# Mutations in a minibinder against a periplasmic heavy metal sensor

The target is a periplasmic heavy metal sensor.

Target sequence: MRQLLVTLILTLPLMTLSAQPDHKSGDSQSSKAMGIWKMTEELELTENQAEKFFPKFRAHQDAVDKLRREQRMSLKSIHESLKDGKDVSDKDLAAAIKAFEKIETSKISTRVDFIESLEGVLTTSQRAKLMLAPDKMRREAKENIKKHKKSRQRRQKRDRW

Starting binder sequence: SEEARFARDLARRYRNIADVAAQDPGFREAVDLARQGADLAEDIARRYDRVERRMRRLGGDSPEIDREFDELERKIAELNQVKERLLLVVMFS

The two are predicted to dock like this:
Amino acid sequence: MRQLLVTLILTLPLMTLSAQPDHKSGDSQSSKAMGIWKMTEELELTENQAEKFFPKFRAHQDAVDKLRREQRMSLKSIHESLKDGKDVSDKDLAAAIKAFEKIETSKISTRVDFIESLEGVLTTSQRAKLMLAPDKMRREAKENIKKHKKSRQRRQKRDRW
Amino acid sequence: SEEARFARDLARRYRNIADVAAQDPGFREAVDLARQGADLAEDIARRYDRVERRMRRLGGDSPEIDREFDELERKIAELNQVKERLLLVVMFS
């Protein structure tokens, strides 16, 4: 029973609406749910694989979200200074570059560790698809955005006129 | 509209999950969540149909249409949360 229900739920397509351009949307519940659903569908997980995969994927997403928050915090003061037209000191920029490099390196390591942690859970082909999944998912999200953006842009242009 | 048909197909899938889960009393919470998901998907479908009709009748954009799209976005986000909660309940019950 549980295995059947997990399979049925994992095969549910996500619903998406218009691209609100939201530079903060990386943490949105919609983005996370779409990412989980698309990867699960693309990998064609068995019920046993889904039971082992999902907890690891959730932990991975939480780790990546933490790193994204840390990166935004490390760049916040520079972003605010530039927005206000203020000069950024060489010292502040050097510190921000060092933090950026450290966090980007941690993101790469986190992704590699996640894929490697799935040895014995997913097949080699499934792990390869997982490594490539962000690009395919991004492509499909762009197509959905184009559909809604055309309709919304036409409305906004009329409102301006 | 294509979006309304997609949402109705999704509602049918959620109802199937509810029917399957209802066969086992140990999954009662999953039944409730799946029915909530189905109802939400049907509401989304009706909202898409209403927005499409209003756009045809009005001949252009309006603040009412903008509010409808904002409401759709919130409802879709809520539906996606139901999927996540449903999966957690089934996997970890």
């Amino acid at each position: 029973m549980r295995q059947l229900l997990v399979t049925l739920i994992l095969t549910l397509p996500l619903m998406t609406l218009s691209a609100q351009p939201d530079h903060k949307s990386g943490d949105s519940q919609s983005s996370k749910a779409m990412g989980i659903w698309k990867m699960t569908e693309e990998l064609e997980l068995t019920e046993n694989q889904a039971e082992k995969f999902f907890p690891k994927f959730r932990a991975h997403q939480d780790a990546v979200d933490k790193l994204r928050r840390e990166q935004r915090m490390s760049l916040k003061s520079i972003h605010e200074s530039l927005k206000d037209g203020k000069d950024v000191s060489d010292k502040d920029l050097a510190a921000a570059i060092k933090a950026f490099e450290k966090i980007e390196t941690s993101k790469i390591s986190t992704r590699v560790d996640f894929i490697e942690s799935l040895e014995g859970v997913l097949t080699t082909s499934q792990r390869a698809k997982l490594m490539l999944a962000p690009d395919k998912m991004r492509r499909e999200a762009k197509e959905n955005i184009k559909k809604h953006k055309k309709s919304r842009q036409r409305r906004q242009k009329r409102d301006r006129w | 509209s294509e979006e309304a048909r997609f949402a109705r197909d999704l509602a049918r899938r959620y109802r199937n999950i509810a029917d399957v889960a209802a066969q086992d009393p140990g999954f009662r919470e999953a039944v409730d969540l799946a029915r909530q998901g189905a109802d939400l998907a049907e509401d989304i479908a009706r909202r898409y149909d209403r927005v499409e009709r209003r756009m045809r009748r009005l001949g252009g954009d309006s603040p009412e249409i903008d509010r409808e799209f904002d409401e759709l976005e919130r409802k879709i986000a809520e539906l996606n949360q139901v999927k996540e909660r449903l999966l957690l309940v089934v996997m970890f019950s």

All structures and binding outcomes described here are computed predictions, and none has been measured in an experiment.

## 1. Positions 20, 29, 32 and 36

The first variant changes binder valine 20 to leucine, glutamate 29 to leucine, aspartate 32 to glutamate and glutamine 36 to leucine. The modelled interface improves greatly.

In helix 1, Leu20 keeps valine's contacts with target Leu4 and Leu5 and also reaches Met1. The three helix 2 positions, previously without a stable partner, now meet the target: Leu29 at Arg138 and Ala141, Glu32 at Ile145, and Leu36 at Asn144, Ile145 and His148. The binder shifts, and its Asp24 gains a salt bridge to target Arg72. A new, largely nonpolar contact face plausibly explains the gain, though no single mutation can be credited. All four enter the parent sequence, on which subsequent variants are built.

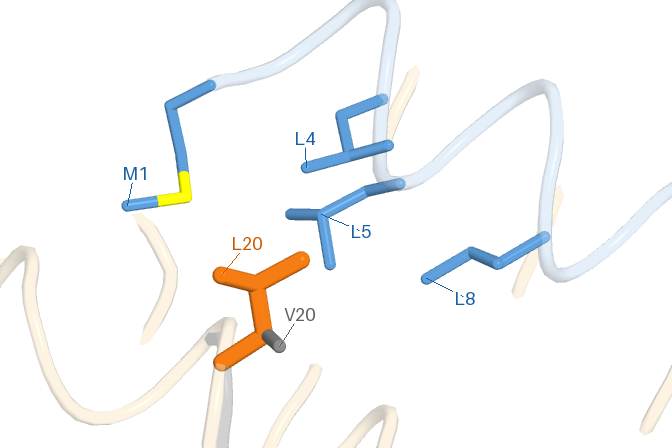
Valine 20 (gray) to leucine (orange) is shown beside target Met1, Leu4, Leu5 and Leu8 (blue), with the old binder superposed on the new pose. These views use one predicted model apiece and draw its polar contacts as dashes; the description keeps to bonds found in a majority of the models.

## 2. Positions 3, 13, 14 and 88

This variant combines glutamate 3 to serine, arginine 13 to glutamine and tyrosine 14 to phenylalanine in helix 1 with leucine 88 to valine in helix 3. Predicted affinity is much lower.

Gln13 still lies against target Leu12 but lacks arginine's hydrogen bonds to Thr11, while Ser3 gives up target Ala19. Phe14 retains target Leu12, and Val88 retains Met137 while adding Lys38. Elsewhere, binder Leu10 gains contacts, but Phe6 loses target Pro13, Met15 and Pro21. A poorer fit of helix 1 along the target loop may be responsible. The parent is kept.

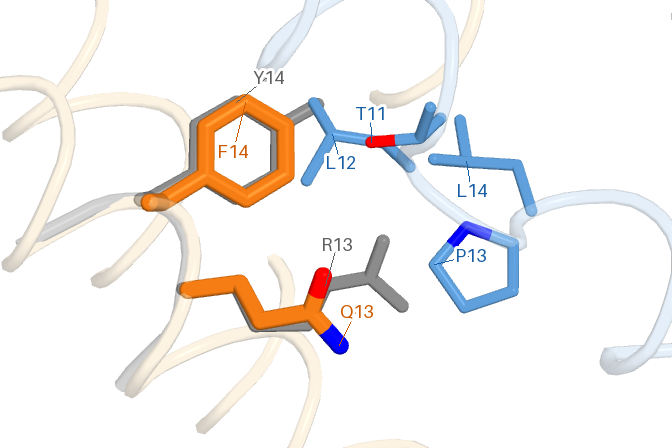
Arginine 13 to glutamine and tyrosine 14 to phenylalanine appear beside target Thr11 through Leu14.

## 3. Position 24

Changing aspartate 24 to arginine is expected to hurt severely. This loop aspartate pairs with target Arg72, and without it the binder has no reliably predicted placement. Turning an attraction into a repulsion between positive charges is the likely cause, and Asp24 stays.

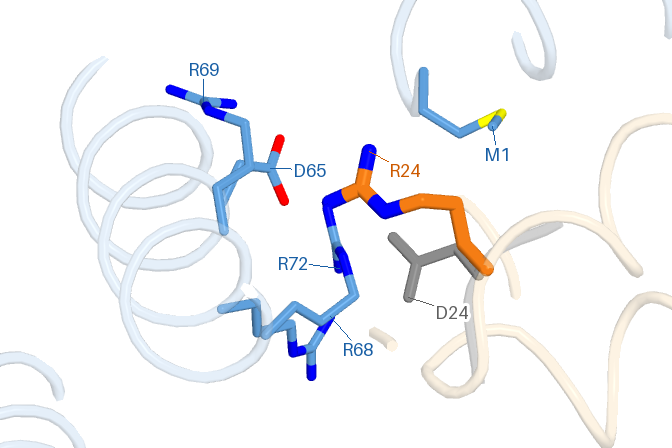
Aspartate 24 to arginine is overlaid on the parent pose near target Arg68, Arg69 and Arg72.

## 4. Position 32

With glutamate 32 to leucine, the design is predicted to bind far more weakly. Glu32 in helix 2 rests against target Ile145, a seemingly suitable partner for leucine, yet the variant finds no dependable pose. The contacts do not explain this result. Glu32 is retained.

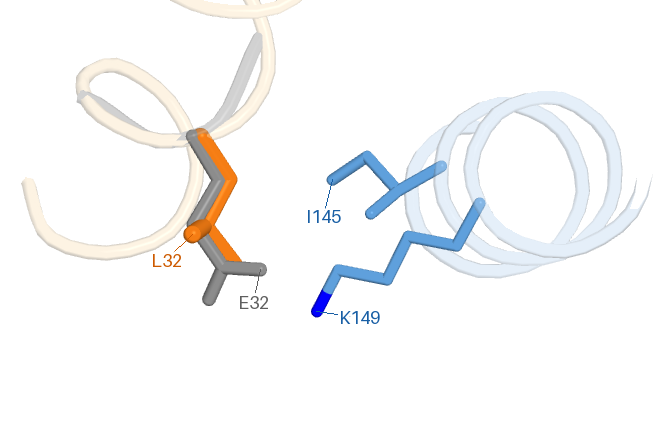
Glutamate 32 to leucine is superposed on the parent pose beside target Ile145 and Lys149.

## 5. Position 88

The mutation leucine 88 to methionine is expected to give a stronger binder. From helix 3, leucine contacts only target Met137, whereas methionine also reaches Lys38 and Met39. Its longer, flexible side chain probably spans the space between these target helices better. Binder Gln81 also gains a hydrogen bond to target Asn144. Met88 joins the parent sequence.

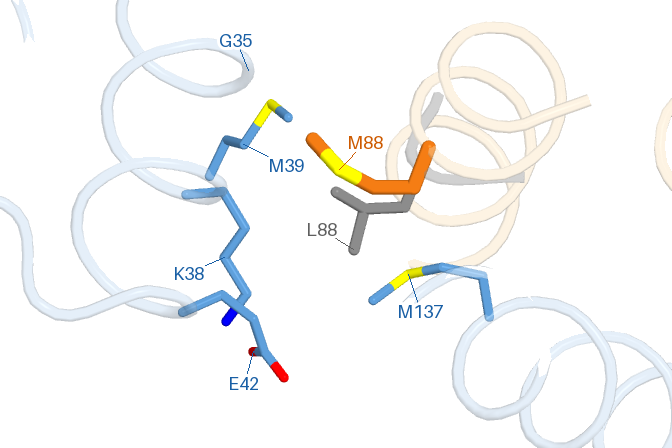
Leucine 88 to methionine is shown among target Lys38, Met39 and Met137.

## 6. Position 83

On changing lysine 83 to leucine, the modelled interface deteriorates sharply. Lys83 in helix 3 lies against target Ile9 and Leu12 and hydrogen-bonds to the Leu12 backbone. Leucine keeps only the nonpolar contact with Leu12, and binder Ala7 loses target Met15. The site appears to use both lysine's long hydrocarbon stem and its polar tip, so lysine stays.

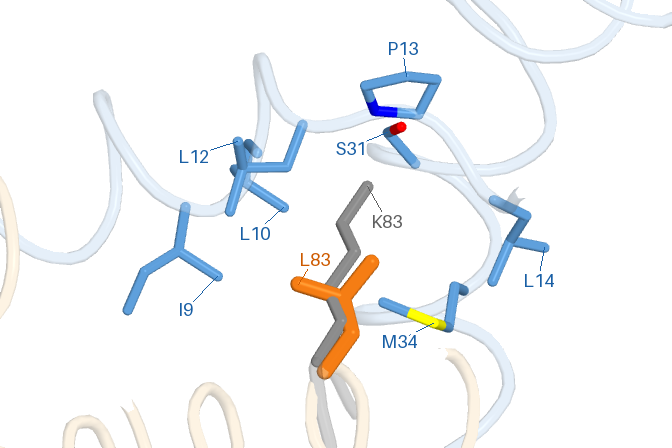
Lysine 83 to leucine is drawn with target Ile9, Leu12 and Leu14.

## 7. Positions 33, 44, 72 and 84

The mutations are leucine 33 to tyrosine and isoleucine 44 to proline in helix 2, with leucine 72 to arginine and glutamate 84 to glutamine in helix 3. A much weaker binder is expected.

In the parent, Leu33 covers target Ala141 and Ile145, Ile44 meets Met15, Leu72 grazes Leu17 and Glu84 meets Met34. The variant cannot be placed with confidence. Proline is a natural suspect because it interrupts helical hydrogen bonding, but its effect is not isolated. None of the four is kept.

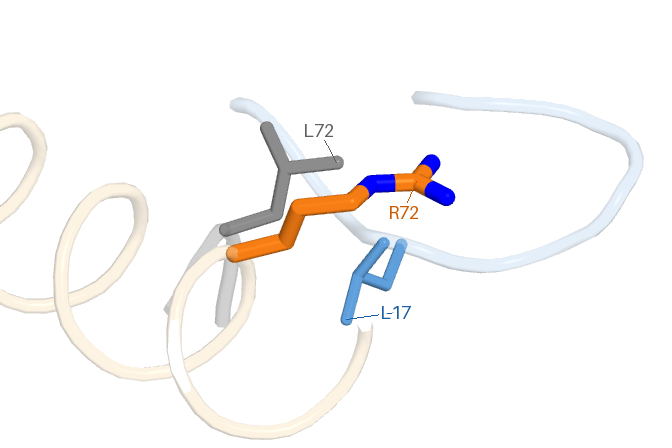
Leucine 72 to arginine is overlaid on the parent pose beside target Leu17.

## 8. Position 91

Predicted affinity is far lower after changing methionine 91 to arginine. Near the end of helix 3, Met91 nestles against target Met39 and Phe57 while its backbone hydrogen-bonds to Arg2 and Gln61. No well-defined complex emerges with arginine, probably because its charge is costly to bury among nonpolar groups. Met91 remains.

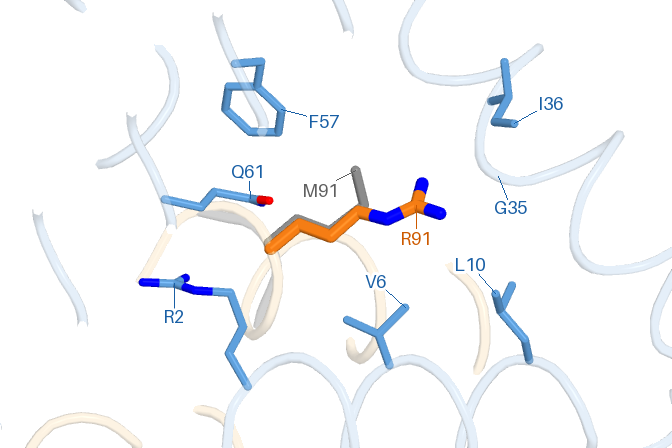
Methionine 91 to arginine is superposed on the parent pose near target Arg2, Phe57 and Gln61.

## 9. Position 83

The variant carrying lysine 83 to tyrosine is predicted to bind much more weakly. The ring contacts target Ile9, Leu12 and Leu14, but the hydrogen bond to the Leu12 backbone disappears. In helix 2, binder Leu29 gains target Lys142 while Leu33 loses Ile145. As with leucine, packing apparently cannot replace lysine's polar bond, and the parent stands.

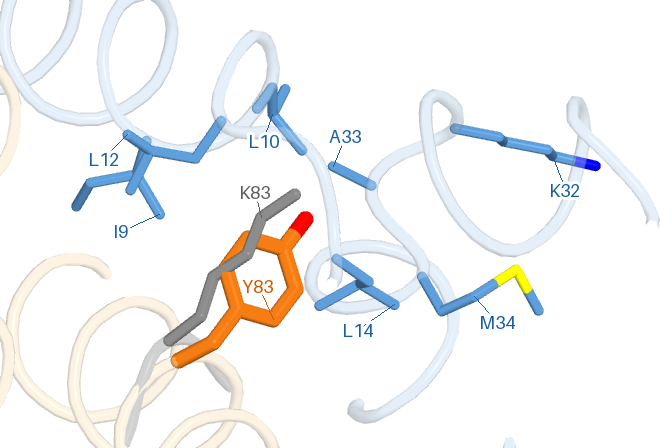
Lysine 83 to tyrosine appears among target Ile9, Leu12, Leu14 and Met34.

## 10. Position 84

Mutating glutamate 84 to lysine is expected to hurt. This helix 3 glutamate contacts target Met34, whereas lysine lies against target Lys38, bringing positive charges together. Repulsion may contribute, as may the loss of hydrogen bonds from binder Arg13 and Gln81 to target Thr11 and Asn144. Despite some new packing elsewhere, the mutation is dropped.

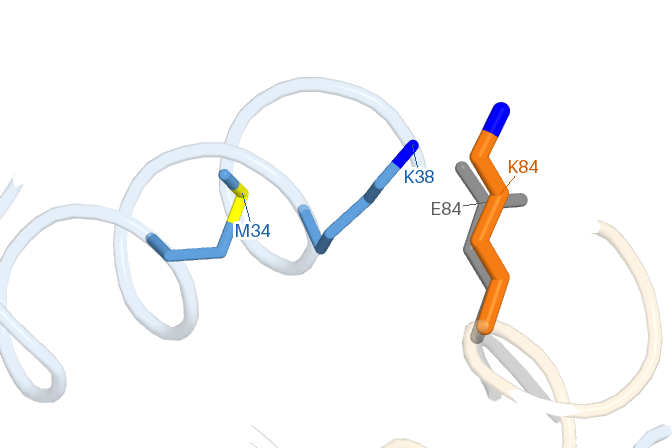
Glutamate 84 to lysine is shown beside target Met34 and Lys38.

## 11. Position 36

Reverting leucine 36 to glutamine makes the modelled interface deteriorate greatly. Leu36 in helix 2 sits against target Asn144, Ile145 and His148, and with glutamine the binder's placement becomes uncertain. This isolates one mutation from the first variant and suggests that the current interface depends on nonpolar packing here. Leu36 is kept.

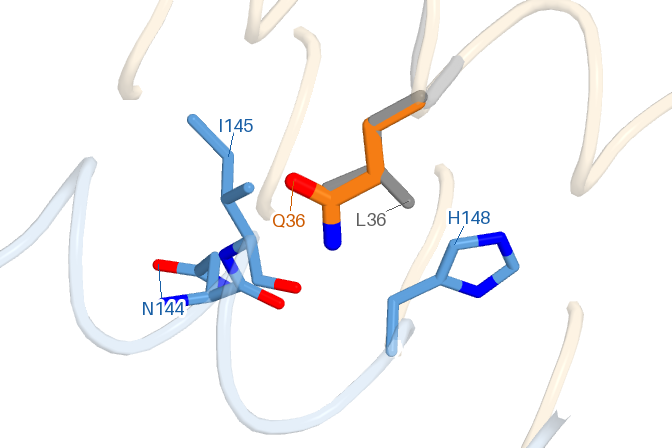
Leucine 36 to glutamine is overlaid on the parent pose at target Asn144, Ile145 and His148.

## 12. Position 32

Changing glutamate 32 to tryptophan is expected to yield a far weaker binder. Glutamate contacts target Ile145, while the tryptophan variant has no trustworthy pose. Since leucine also fares badly, the charge or polarity of this helix 2 position, near target Lys149, may matter, although no salt bridge is seen. The parent is unchanged.

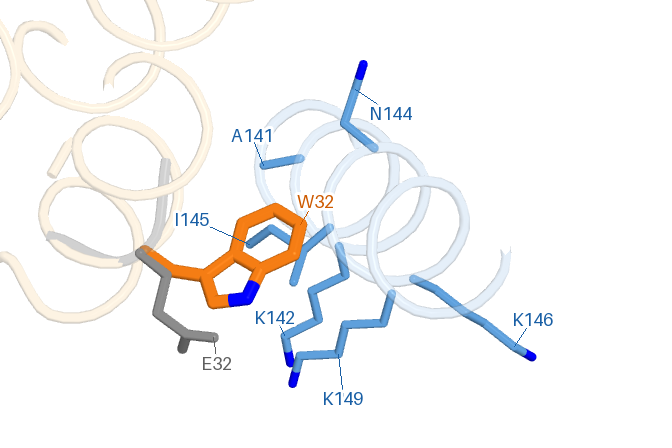
Glutamate 32 to tryptophan is superposed on the parent pose near target Lys142, Ile145 and Lys149.

## 13. Positions 29, 43, 83 and 88

This variant changes leucine 29 to aspartate, aspartate 43 to glutamate, lysine 83 to threonine and methionine 88 to serine. Its predicted affinity is much lower.

No reliable arrangement is found. In the parent, Asp43 only brushes target Arg155, but Leu29 engages Arg138 and Ala141, Lys83 holds Ile9 and Leu12, and Met88 spans Lys38, Met39 and Met137. Short polar replacements presumably weaken packing from both helices 2 and 3. All four are discarded.

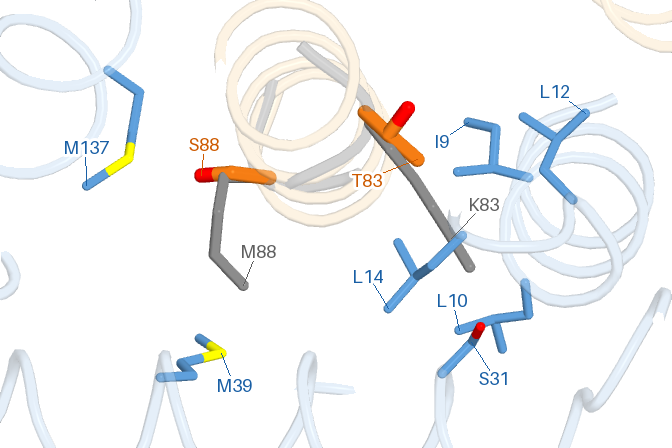
Lysine 83 to threonine and methionine 88 to serine are overlaid on the parent pose near target Ile9, Leu12, Met39 and Met137.

## 14. Positions 2, 10, 69 and 85

Here glutamate 2 to valine and leucine 10 to threonine in helix 1 accompany phenylalanine 69 to lysine and arginine 85 to glutamine in helix 3. The variant is predicted to bind more tightly.

Gln85 trades arginine's salt bridge with target Glu140 for a hydrogen bond to that residue's backbone, and settles against Asn144 while still hydrogen-bonding to it. Thr10 keeps target Pro13 but loses Met15. Position 2 still has no stable partner, and position 69 still only skims target Leu17. Among other rearrangements, binder Leu40 reaches target His148, and Tyr48 bonds to the target's Thr16 backbone. The new backbone bonds may help, but the mutations' contributions cannot be separated. All four enter the parent sequence.

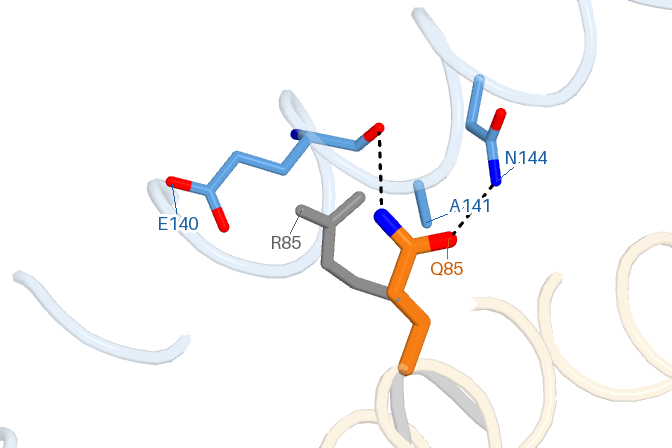
Arginine 85 to glutamine is drawn with target Glu140, Ala141 and Asn144.

## 15. Positions 23, 32, 78 and 87

Together, glutamine 23 to glutamate, glutamate 32 to glutamine, glutamate 78 to isoleucine and leucine 87 to threonine are expected to hurt greatly.

The first three positions have little or no target contact in the parent, whereas Leu87 in helix 3 fits among target Val6, Ile9, Leu10 and Gly35. A smaller, polar threonine there could explain why the pose becomes uncertain, although position 32 is also sensitive. The parent is retained.

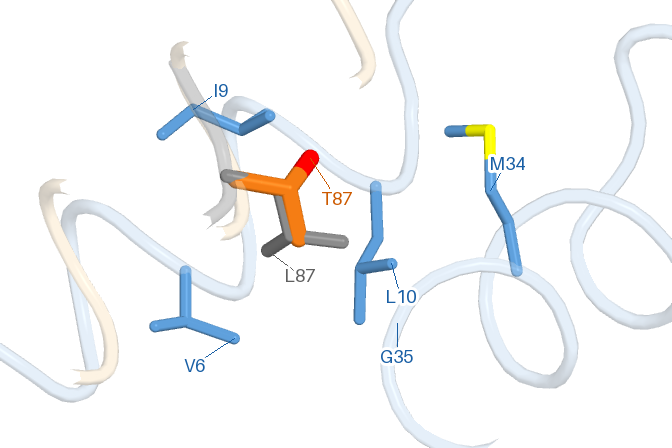
Leucine 87 to threonine is superposed on the parent pose among target Val6, Ile9, Leu10 and Gly35.

## 16. Positions 2, 32, 80 and 83

With valine 2 to leucine, glutamate 32 to tryptophan, asparagine 80 to valine and lysine 83 to isoleucine, the modelled interface deteriorates.

In helix 3, Val80 loses asparagine's contact with target Leu14 and its bond to the Met15 backbone. Ile83 meets only target Met34, giving up lysine's packing and its hydrogen bonds to Leu12 and Ser31. These lost anchors are a plausible cause. Leu2 has no stable contact, and Trp32 rests on target Ile145, so tryptophan does not prevent a defined pose in every background. None is carried forward.

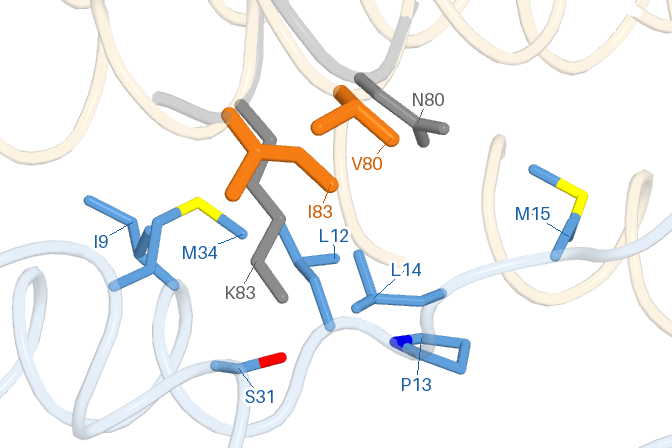
Lysine 83 to isoleucine and asparagine 80 to valine appear beside target Leu12, Leu14, Met15, Ser31 and Met34.

## What the predictions favor

Variant 14, which includes the mutations of variants 1 and 5, is the best design and is predicted to bind far more tightly than the start.

Final binder sequence: SVEARFARDTARRYRNIADLAAQDPGFRLAVELARLGADLAEDIARRYDRVERRMRRLGGDSPEIDREKDELERKIAELNQVKEQLLMVVMFS

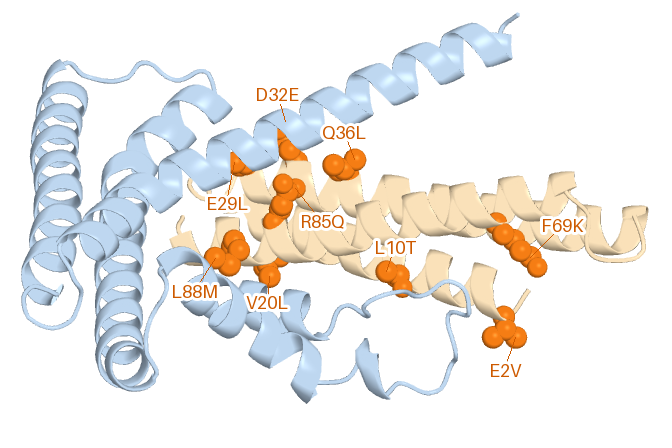
The final complex shows the target in pale blue and the binder in pale orange, with side chains that differ from the start as orange spheres.

The predictions favor broad nonpolar coverage. Binder Ile17, Leu20, Phe27, Leu87 and Val90 surround the target's hydrophobic N-terminal helix. Binder Leu29, Leu33 and Leu36 follow the target helix from Arg138 to His148, and Met88, Met91 and Phe92 cover the target patch around Met39, Phe57 and Met137. Single mutations support leucine at 36 and methionine at 88 and 91, while the others rest on contacts or grouped changes.

They also favor particular polar residues: aspartate at 24 opposite target Arg72, glutamate at 84 beside target Lys38, lysine at 83 bonding to the target's Leu12 backbone and, for less clear reasons, glutamate at 32. Binder Arg13, Asn80 and Gln85 also bond to the target backbone, though none is tested alone. The models disfavor positive charge at 24 or 84, polar or charged replacements at 36 and 91, and hydrophobic replacements at 32 and 83, even though nonpolar target residues lie beside both.